# Substitutions in a minibinder against a Paraburkholderia DNA-binding protein

The target is a DNA-binding protein from Paraburkholderia.

Target sequence: MTDDEAGLEARLFVFVRERGYPVAGDGSTNESGAAACLGYASRSTLAKQHACGKLRLRFRMAGRSRWYAIADIARYLSDWRNG

Starting minibinder sequence: SNYFSLVMNELAKVMKAVAKEVGSEKAKISVKELKKKAGKAKDKVSKENGVSPSMLTARDLSDIIDDGLKEMGLTGEYVPIDKVIEMFEEDAKD

In silico complex, binder last:
């Protein structure tokens, strides 16, 4: 993890909590929170990507919900930015 | 063809069958009945392809339908079947 990536992760944690999305003890947020971090209007974008086989973020299941590590979201966004 | 496209194509097929049964694609269907038929169609496609129900949950499908209808400006309790077919066929291209 780069210093830029760690800084983005910290800002994403603040963003997620400020918008009222949950953060689990492992540093993950739900699919709605992840979609918001990525600039998507709703979680349905991630659900479509998953069902299409195009989802590039790892997730874990908690019941029927997909949860995404904020660290992974930060890494994903950092890779996009370095081009 | 990915699993999502298979589900969307089956949904379009189901809605075309509904339109034929009622005699017009201009007829309306309630969003509640649409989601009920969509869930059954998704379960059929899941079973036929050996795909876990978790690949596209009923809640995922419900939210996808709501968002697609919203993007088309269709926010009422009843929606035109022809517009629903169009939505599913366009999503199948993704």
């Amino acid at each position: 993890m780069t210093d830029d990536e760690a800084g983005l992760e910290a800002r994403l944690f603040v963003f997620v909590r400020e918008r009222g999305y949950p953060v689990a003890g492992d540093g993950s947020t739900n699919e709605s929170g992840a979609a918001a971090c990525l600039g998507y209007a709703s979680r349905s974008t991630l659900a479509k990507q998953h069902a299409c086989g195009k989802l590039r973020l790892r997730f874990r299941m908690a019941g029927r919900s997909r949860w995404y590590a904020i660290a992974d979201i930060a890494r994903y966004l950092s890779d996009w930015r370095n081009g | 063809s990915n699993y999502f496209s298979l589900v969307m194509n089956e949904l379009a097929k189901v809605m075309k069958a509904v339109a034929k049964e009622v005699g017009s694609e201009k007829a309306k269907i309630s969003v509640k009945e649409l989601k009920k038929k969509a869930g059954k169609a998704k379960d059929k496609v899941s079973k036929e392809n050996g795909v876990s129900p978790s690949m596209l949950t009923a809640r995922d499908l419900s939210d996808i339908i709501d968002d697609g209808l919203k993007e088309m400006g269709l926010t009422g309790e009843y929606v035109p079947i022809d517009k629903v077919i169009e939505m599913f066929e366009e999503d199948a291209k993704d």

All structures and outcomes described here are computed predictions, not laboratory measurements.

Round 1. The starting binder, our first working design, receives p.Leu56Val and p.Ile64Val. Its loop residue Leu56 rests against target Ala51, and Ile64 in helix 3 against target Lys48. Versus the working design, the pair is predicted to bind far worse. The variant has no reliable bound pose; the shorter valines may leave gaps at the interface.

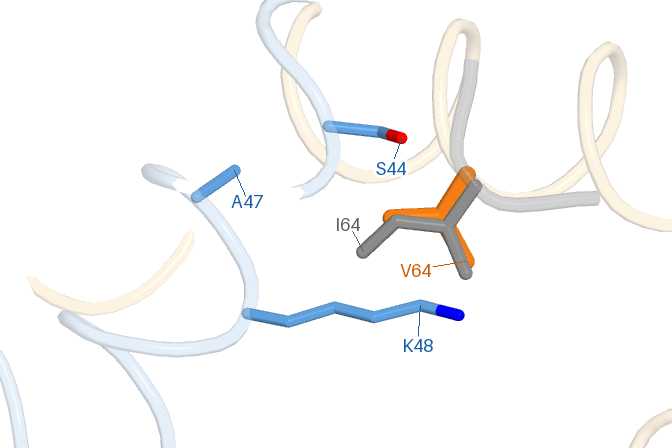
p.Ile64Val beside target Ser44, Ala47 and Lys48, with the old side chain gray, the new one orange and target residues blue. Only one of the repeated predictions is pictured each time, with dashes for its possible hydrogen bonds; the text counts only contacts that most of the models share.

Round 2. The substitutions are p.Ser5Ala, at a helix 1 position without steady target contact, and p.Asp63Tyr, which replaces a helix 3 aspartate salt-bridged to target Arg43. Following these changes, the modelled complex shows greatly impaired binding. The binder cannot be placed confidently, though tyrosine's bulk is one possible cause.

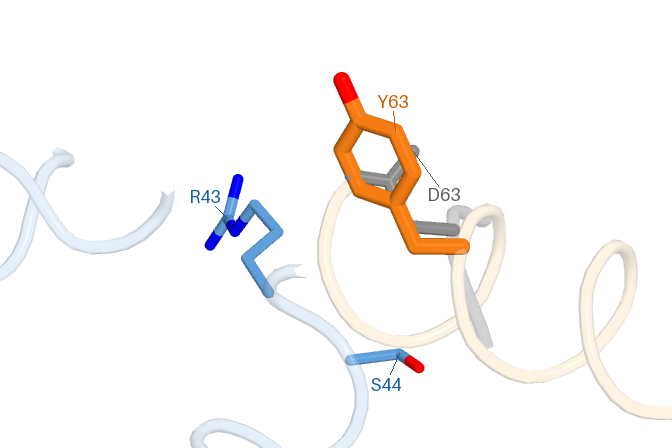
p.Asp63Tyr beside target Arg43 and Ser44.

Round 3. Here p.Thr57Asn accompanies p.Asp67Thr. Binder Thr57, in a loop, has no steady partner, while Asp67 in helix 3 hydrogen-bonds to target Ser42 and Ser44. If both are made, binding is expected to be much poorer. Asn57 bonds to the backbone of target Arg64, but Thr67 keeps only the Ser42 bond. Backbone hydrogen bonds from binder Phe4 to target Ala51 and binder Asp94 to target Lys54 also disappear, suggesting that the binder shifts.

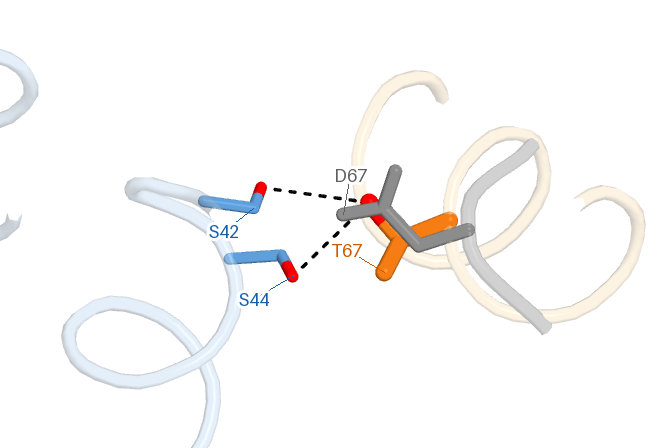
p.Asp67Thr beside target Ser42 and Ser44.

Round 4. This round combines p.Phe4Ile with p.Asp67Trp. Phe4 in helix 1 lies against target Lys48, Ala51 and Cys52 and shares a backbone hydrogen bond with Ala51; Asp67 holds the two target serines. For this pair, predicted binding is far lower. No dependable pose emerges. Tryptophan may crowd the serines, or branched isoleucine may fit poorly.

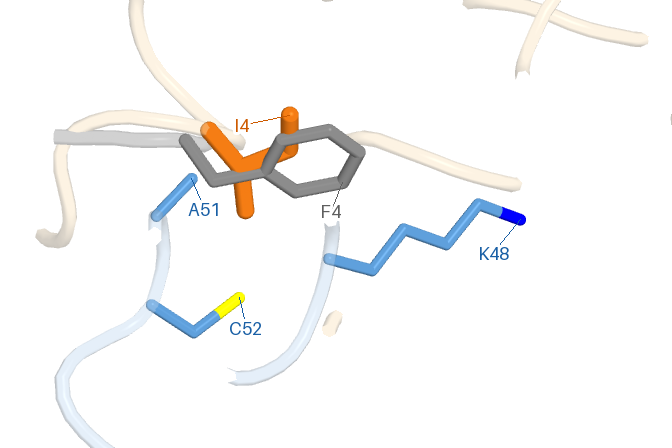
p.Phe4Ile beside target Lys48, Ala51 and Cys52.

Round 5. Next come p.Asp60Pro and p.Asp67Glu. Asp60 in helix 3 forms salt bridges with target Arg43 and Arg66, touches Ala47 and sits near the like-charged Glu31; Asp67 bonds to the serines. On this prediction, the pair would make binding much weaker. The pose is uncertain, but proline cannot form salt bridges and might distort the helix.

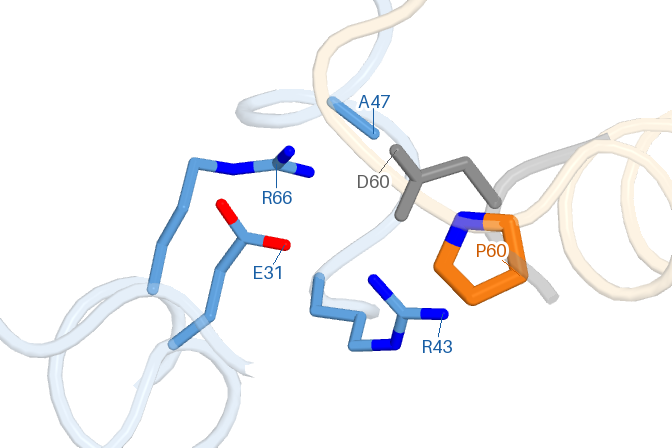
p.Asp60Pro, laid onto the working design's pose, with target Glu31, Arg43, Ala47 and Arg66.

Round 6. Now p.Asp67Glu is made alone, lengthening the side chain that bonds to target Ser42 and Ser44. Versus the working design, it is predicted to bind far worse. Glu67 keeps both bonds, but binder Met55 loses its backbone hydrogen bond to target His50. Since the charge is unchanged, the extra length probably nudges the binder out of position.

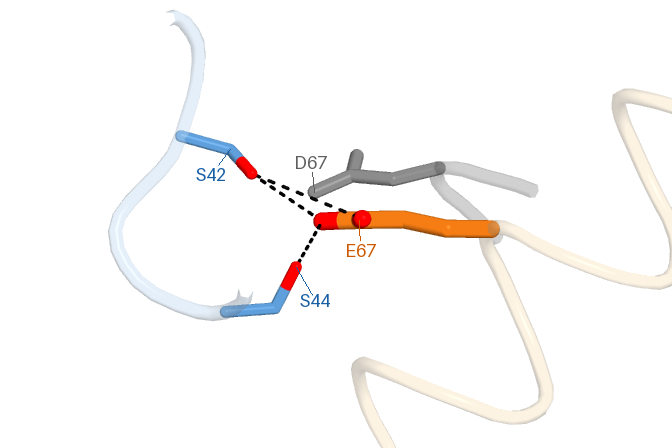
p.Asp67Glu beside target Ser42 and Ser44.

Round 7. The single substitution p.Phe4Arg replaces the ring lying against target Lys48, Ala51 and Cys52. Following it, the computed complex shows severely impaired binding. No convincing pose is found. A positive charge probably suits neither the small nonpolar side chains of this patch nor the charge of Lys48.

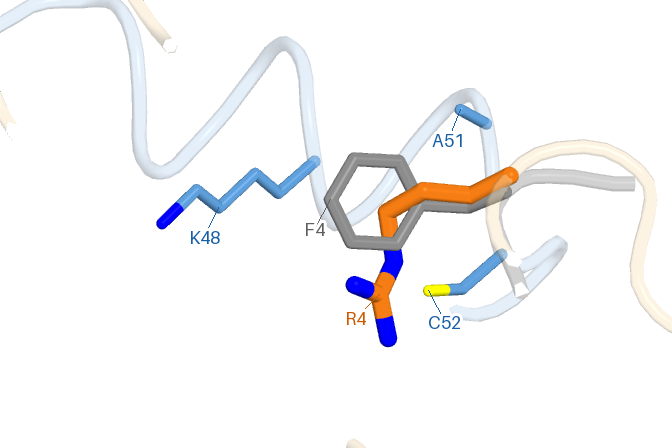
p.Phe4Arg beside target Lys48, Ala51 and Cys52.

Round 8. The binder receives p.Leu56Lys and p.Arg59Tyr. Leu56 touches target Ala51, while Arg59 in helix 3 lies against target Arg43, despite their like charges, and makes a backbone hydrogen bond to it. If both are made, predicted binding is much poorer. The new contacts cannot be assigned reliably; lysine may be a poor partner for nonpolar Ala51, though tyrosine could also contribute.

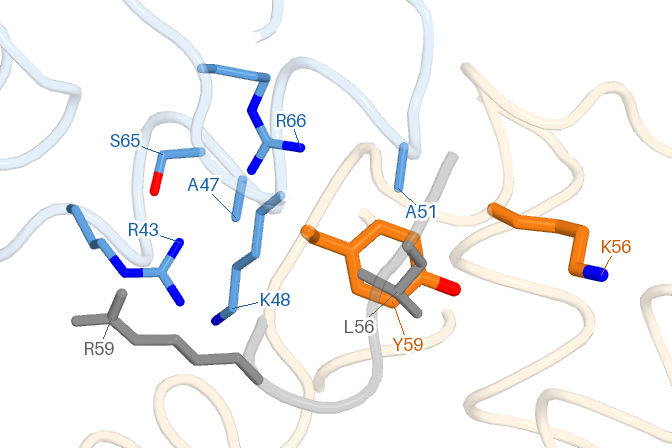
p.Arg59Tyr and p.Leu56Lys, laid onto the working design's pose, with target residues including Arg43, Ala51 and Arg66.

Round 9. With p.Asp60Glu and p.Asp67Ala, the aspartate bridging target Arg43 and Arg66 is lengthened and the one bonded to the serines is trimmed. For this pair, computed binding is far lower. The pose is unresolved. Alanine's side chain cannot hydrogen-bond, and glutamate may misplace the charge between the arginines.

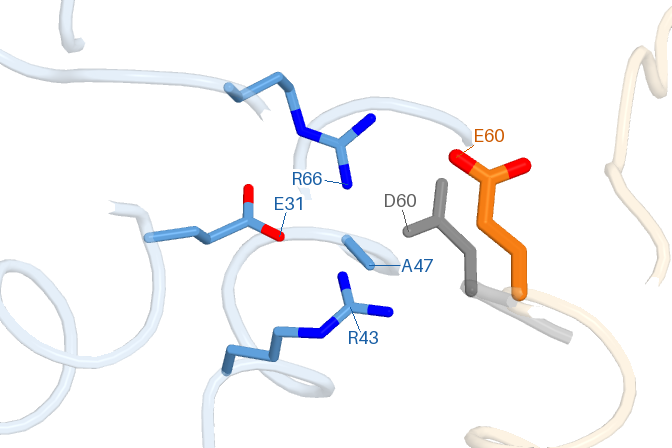
p.Asp60Glu, laid onto the working design's pose, with target Glu31, Arg43, Ala47 and Arg66.

Round 10. Here p.Phe4Leu changes the residue against target Lys48, Ala51 and Cys52, and p.Asp63Gln changes a salt-bridge partner of target Arg43. On this prediction, the pair would make binding stronger, and both enter the working design. Leu4 preserves the packing and backbone bond, while Gln63 rests against Arg43 without a salt bridge. Neither the ring nor that charge appears essential, but the contacts do not explain the gain.

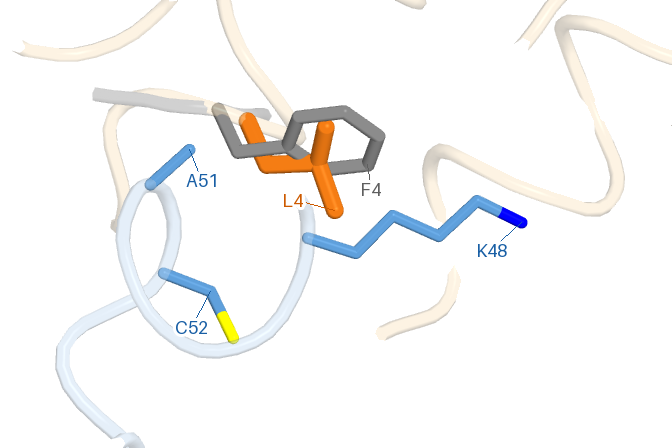
p.Phe4Leu beside target Lys48, Ala51 and Cys52.

Round 11. The substitutions are p.Leu4Tyr, on the same target patch, and p.Arg59Glu, at the arginine lying against target Arg43. Versus the working design, the pair is predicted to bind better, and both are carried forward. Tyr4 retains leucine's contacts. Glu59 keeps the backbone bond to Arg43 and now touches target Arg64, forming a salt bridge. Trading repulsion for attraction plausibly helps, although tyrosine's share cannot be separated.

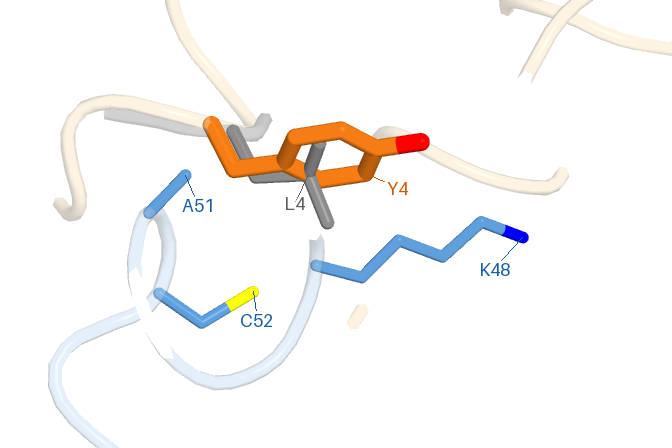
p.Leu4Tyr beside target Lys48, Ala51 and Cys52.

Round 12. This round pairs p.Tyr4Glu with p.Met55Thr. Tyr4 covers target Lys48, Ala51 and Cys52, and the binder's loop residue Met55 touches target His50 and Ala51. Following these changes, the modelled complex shows greatly impaired binding. Glu4 only grazes its patch and loses the backbone bond. Thr55 still touches Ala51 but exchanges packing against His50 for a backbone hydrogen bond. Reduced nonpolar contact is a likely cost.

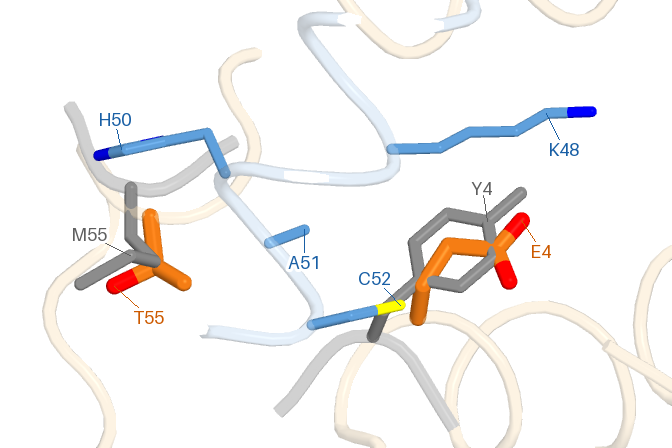
p.Tyr4Glu and p.Met55Thr beside target Lys48, His50, Ala51 and Cys52.

Round 13. Alone, p.Asp60Asn neutralizes the aspartate bridging target Arg43 and Arg66. If it is made, binding is expected to be much poorer. Asn60 still touches target Ala47 and hydrogen-bonds to target Glu31 and Arg66, and binder Ser54 gains a backbone bond to Arg66. However, both salt bridges vanish, as do Glu59's bonds to target Arg43 and Arg64. Because the shape hardly changes, the charge seems to anchor this network.

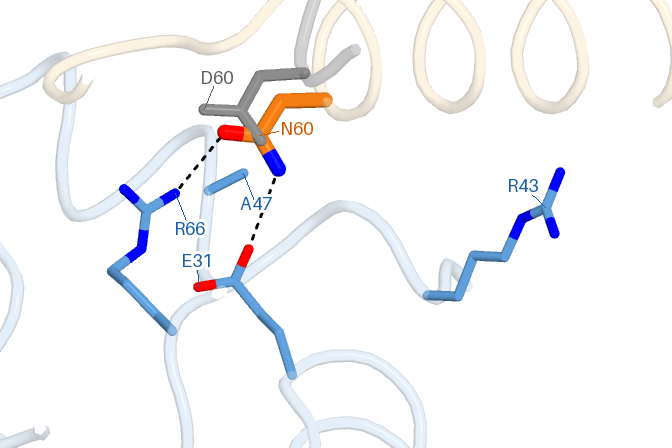
p.Asp60Asn beside target Glu31, Arg43, Ala47 and Arg66.

Round 14. Next are p.Ser54Tyr and p.Ile64Gly. The binder's loop residue Ser54 only brushes target His50 and Arg66, whereas Ile64 now rests on target Ser44 and Lys48. For this pair, predicted binding is far lower. Tyr54 reaches target Arg64, but Gly64 scarcely meets Ser44, and binder Gln63 loses its packing against target Arg43. Glycine probably leaves a hollow and may loosen helix 3.

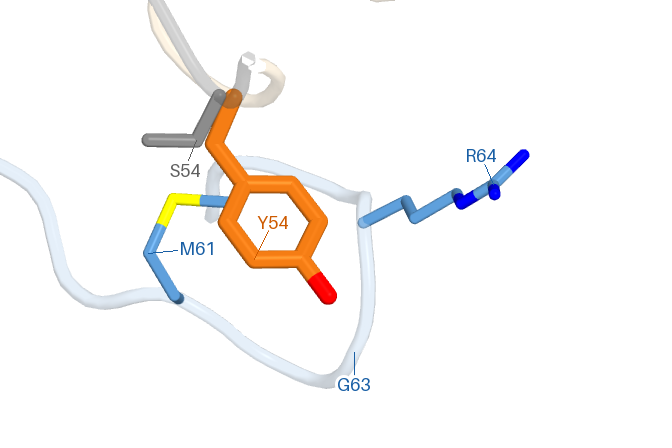
p.Ser54Tyr beside target Met61, Gly63 and Arg64.

Round 15. The binder receives p.Glu59Asp, shortening the partner of target Arg64, and p.Ile64Asp, replacing the residue against target Ser44 and Lys48. On this prediction, they would make binding much weaker. Asp59 keeps its backbone bond to target Arg43 but loses Arg64. Asp64 touches Lys48 and forms a salt bridge with it, yet loses Ser44. The new bridge apparently cannot offset the lost reach and nonpolar surface.

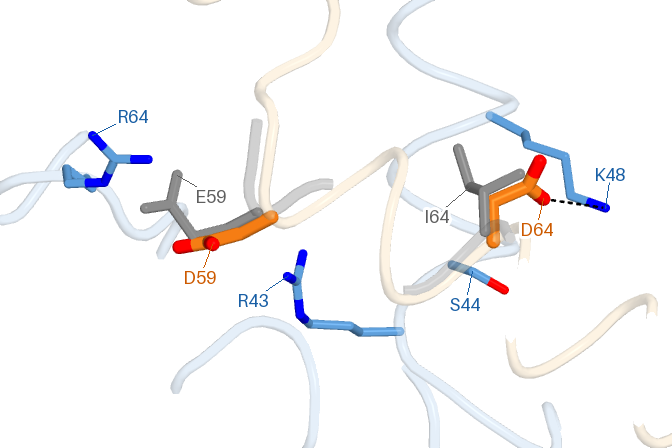
p.Ile64Asp and p.Glu59Asp beside target Arg43, Ser44, Lys48 and Arg64.

Round 16. The substitution p.Asp94Leu changes the binder's C-terminal residue, which makes a backbone hydrogen bond to target Lys54. Versus the working design, it is predicted to bind better, and it is kept. Leu94 loses that bond and only skims target Lys48, Cys52 and Lys54, so the contacts leave the improvement unexplained.

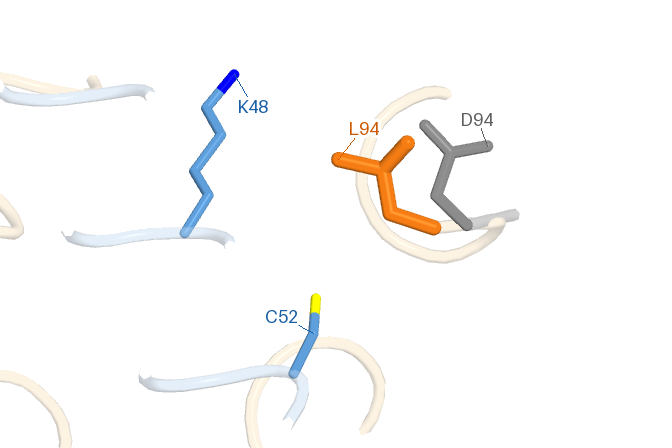
p.Asp94Leu beside target Lys48 and Cys52.

Round 17. Here p.Asp67Thr joins p.Asp91Gln. Asp67 bonds to target Ser42 and Ser44, and Asp91 in helix 4 forms a salt bridge with target Lys48. Following these substitutions, the computed complex shows severely impaired binding. There is no trustworthy pose to inspect, but removing both carboxylates plausibly weakens two polar anchors.

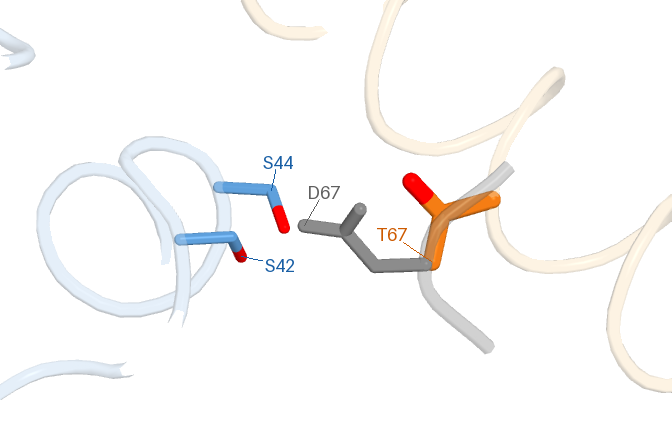
p.Asp67Thr beside target Ser42 and Ser44.

The best design overall is the working design from round 16, which differs from the start by p.Phe4Tyr, p.Arg59Glu, p.Asp63Gln and p.Asp94Leu. It is predicted to bind far better than the starting binder, and its interface is modelled with confidence.

Final sequence: SNYYSLVMNELAKVMKAVAKEVGSEKAKISVKELKKKAGKAKDKVSKENGVSPSMLTAEDLSQIIDDGLKEMGLTGEYVPIDKVIEMFEEDAKL

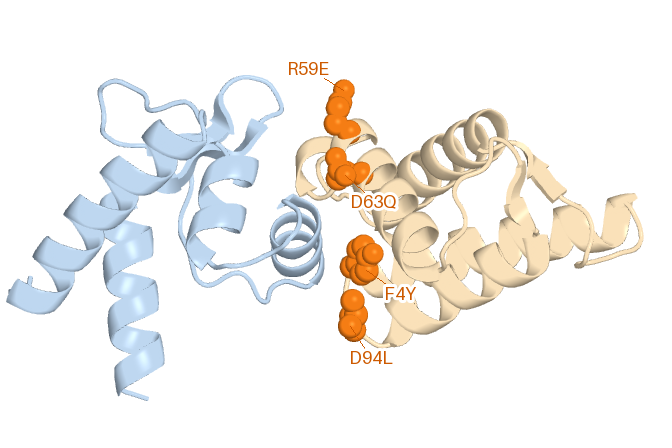
The whole final complex, with the target pale blue, the binder pale orange and the side chains that differ from the start as orange spheres.

Against this target, the predictions favor precisely placed acids along binder helix 3. The clearest evidence is for a negative charge at Asp60, between target Arg43 and Arg66, and for short Asp67 beside target Ser42 and Ser44. Paired substitutions also support glutamate at position 59, long enough to reach target Arg64, and keeping Asp91 in helix 4 near target Lys48. Position 63 accepts neutral glutamine.

Around target Lys48, His50, Ala51 and Cys52, the predictions favor sizeable uncharged side chains: tyrosine, leucine or phenylalanine at binder position 4, together with Met55, Leu56 and Ile64. Leucine is preferred to aspartate at position 94, for unclear reasons. They argue directly against arginine at 4, asparagine at 60 and glutamate at 67. Less certainly, because these changes come in pairs, they also discourage shrinking the binder's packing residues at 55, 56 and 64, or placing a charge at 56 or 64.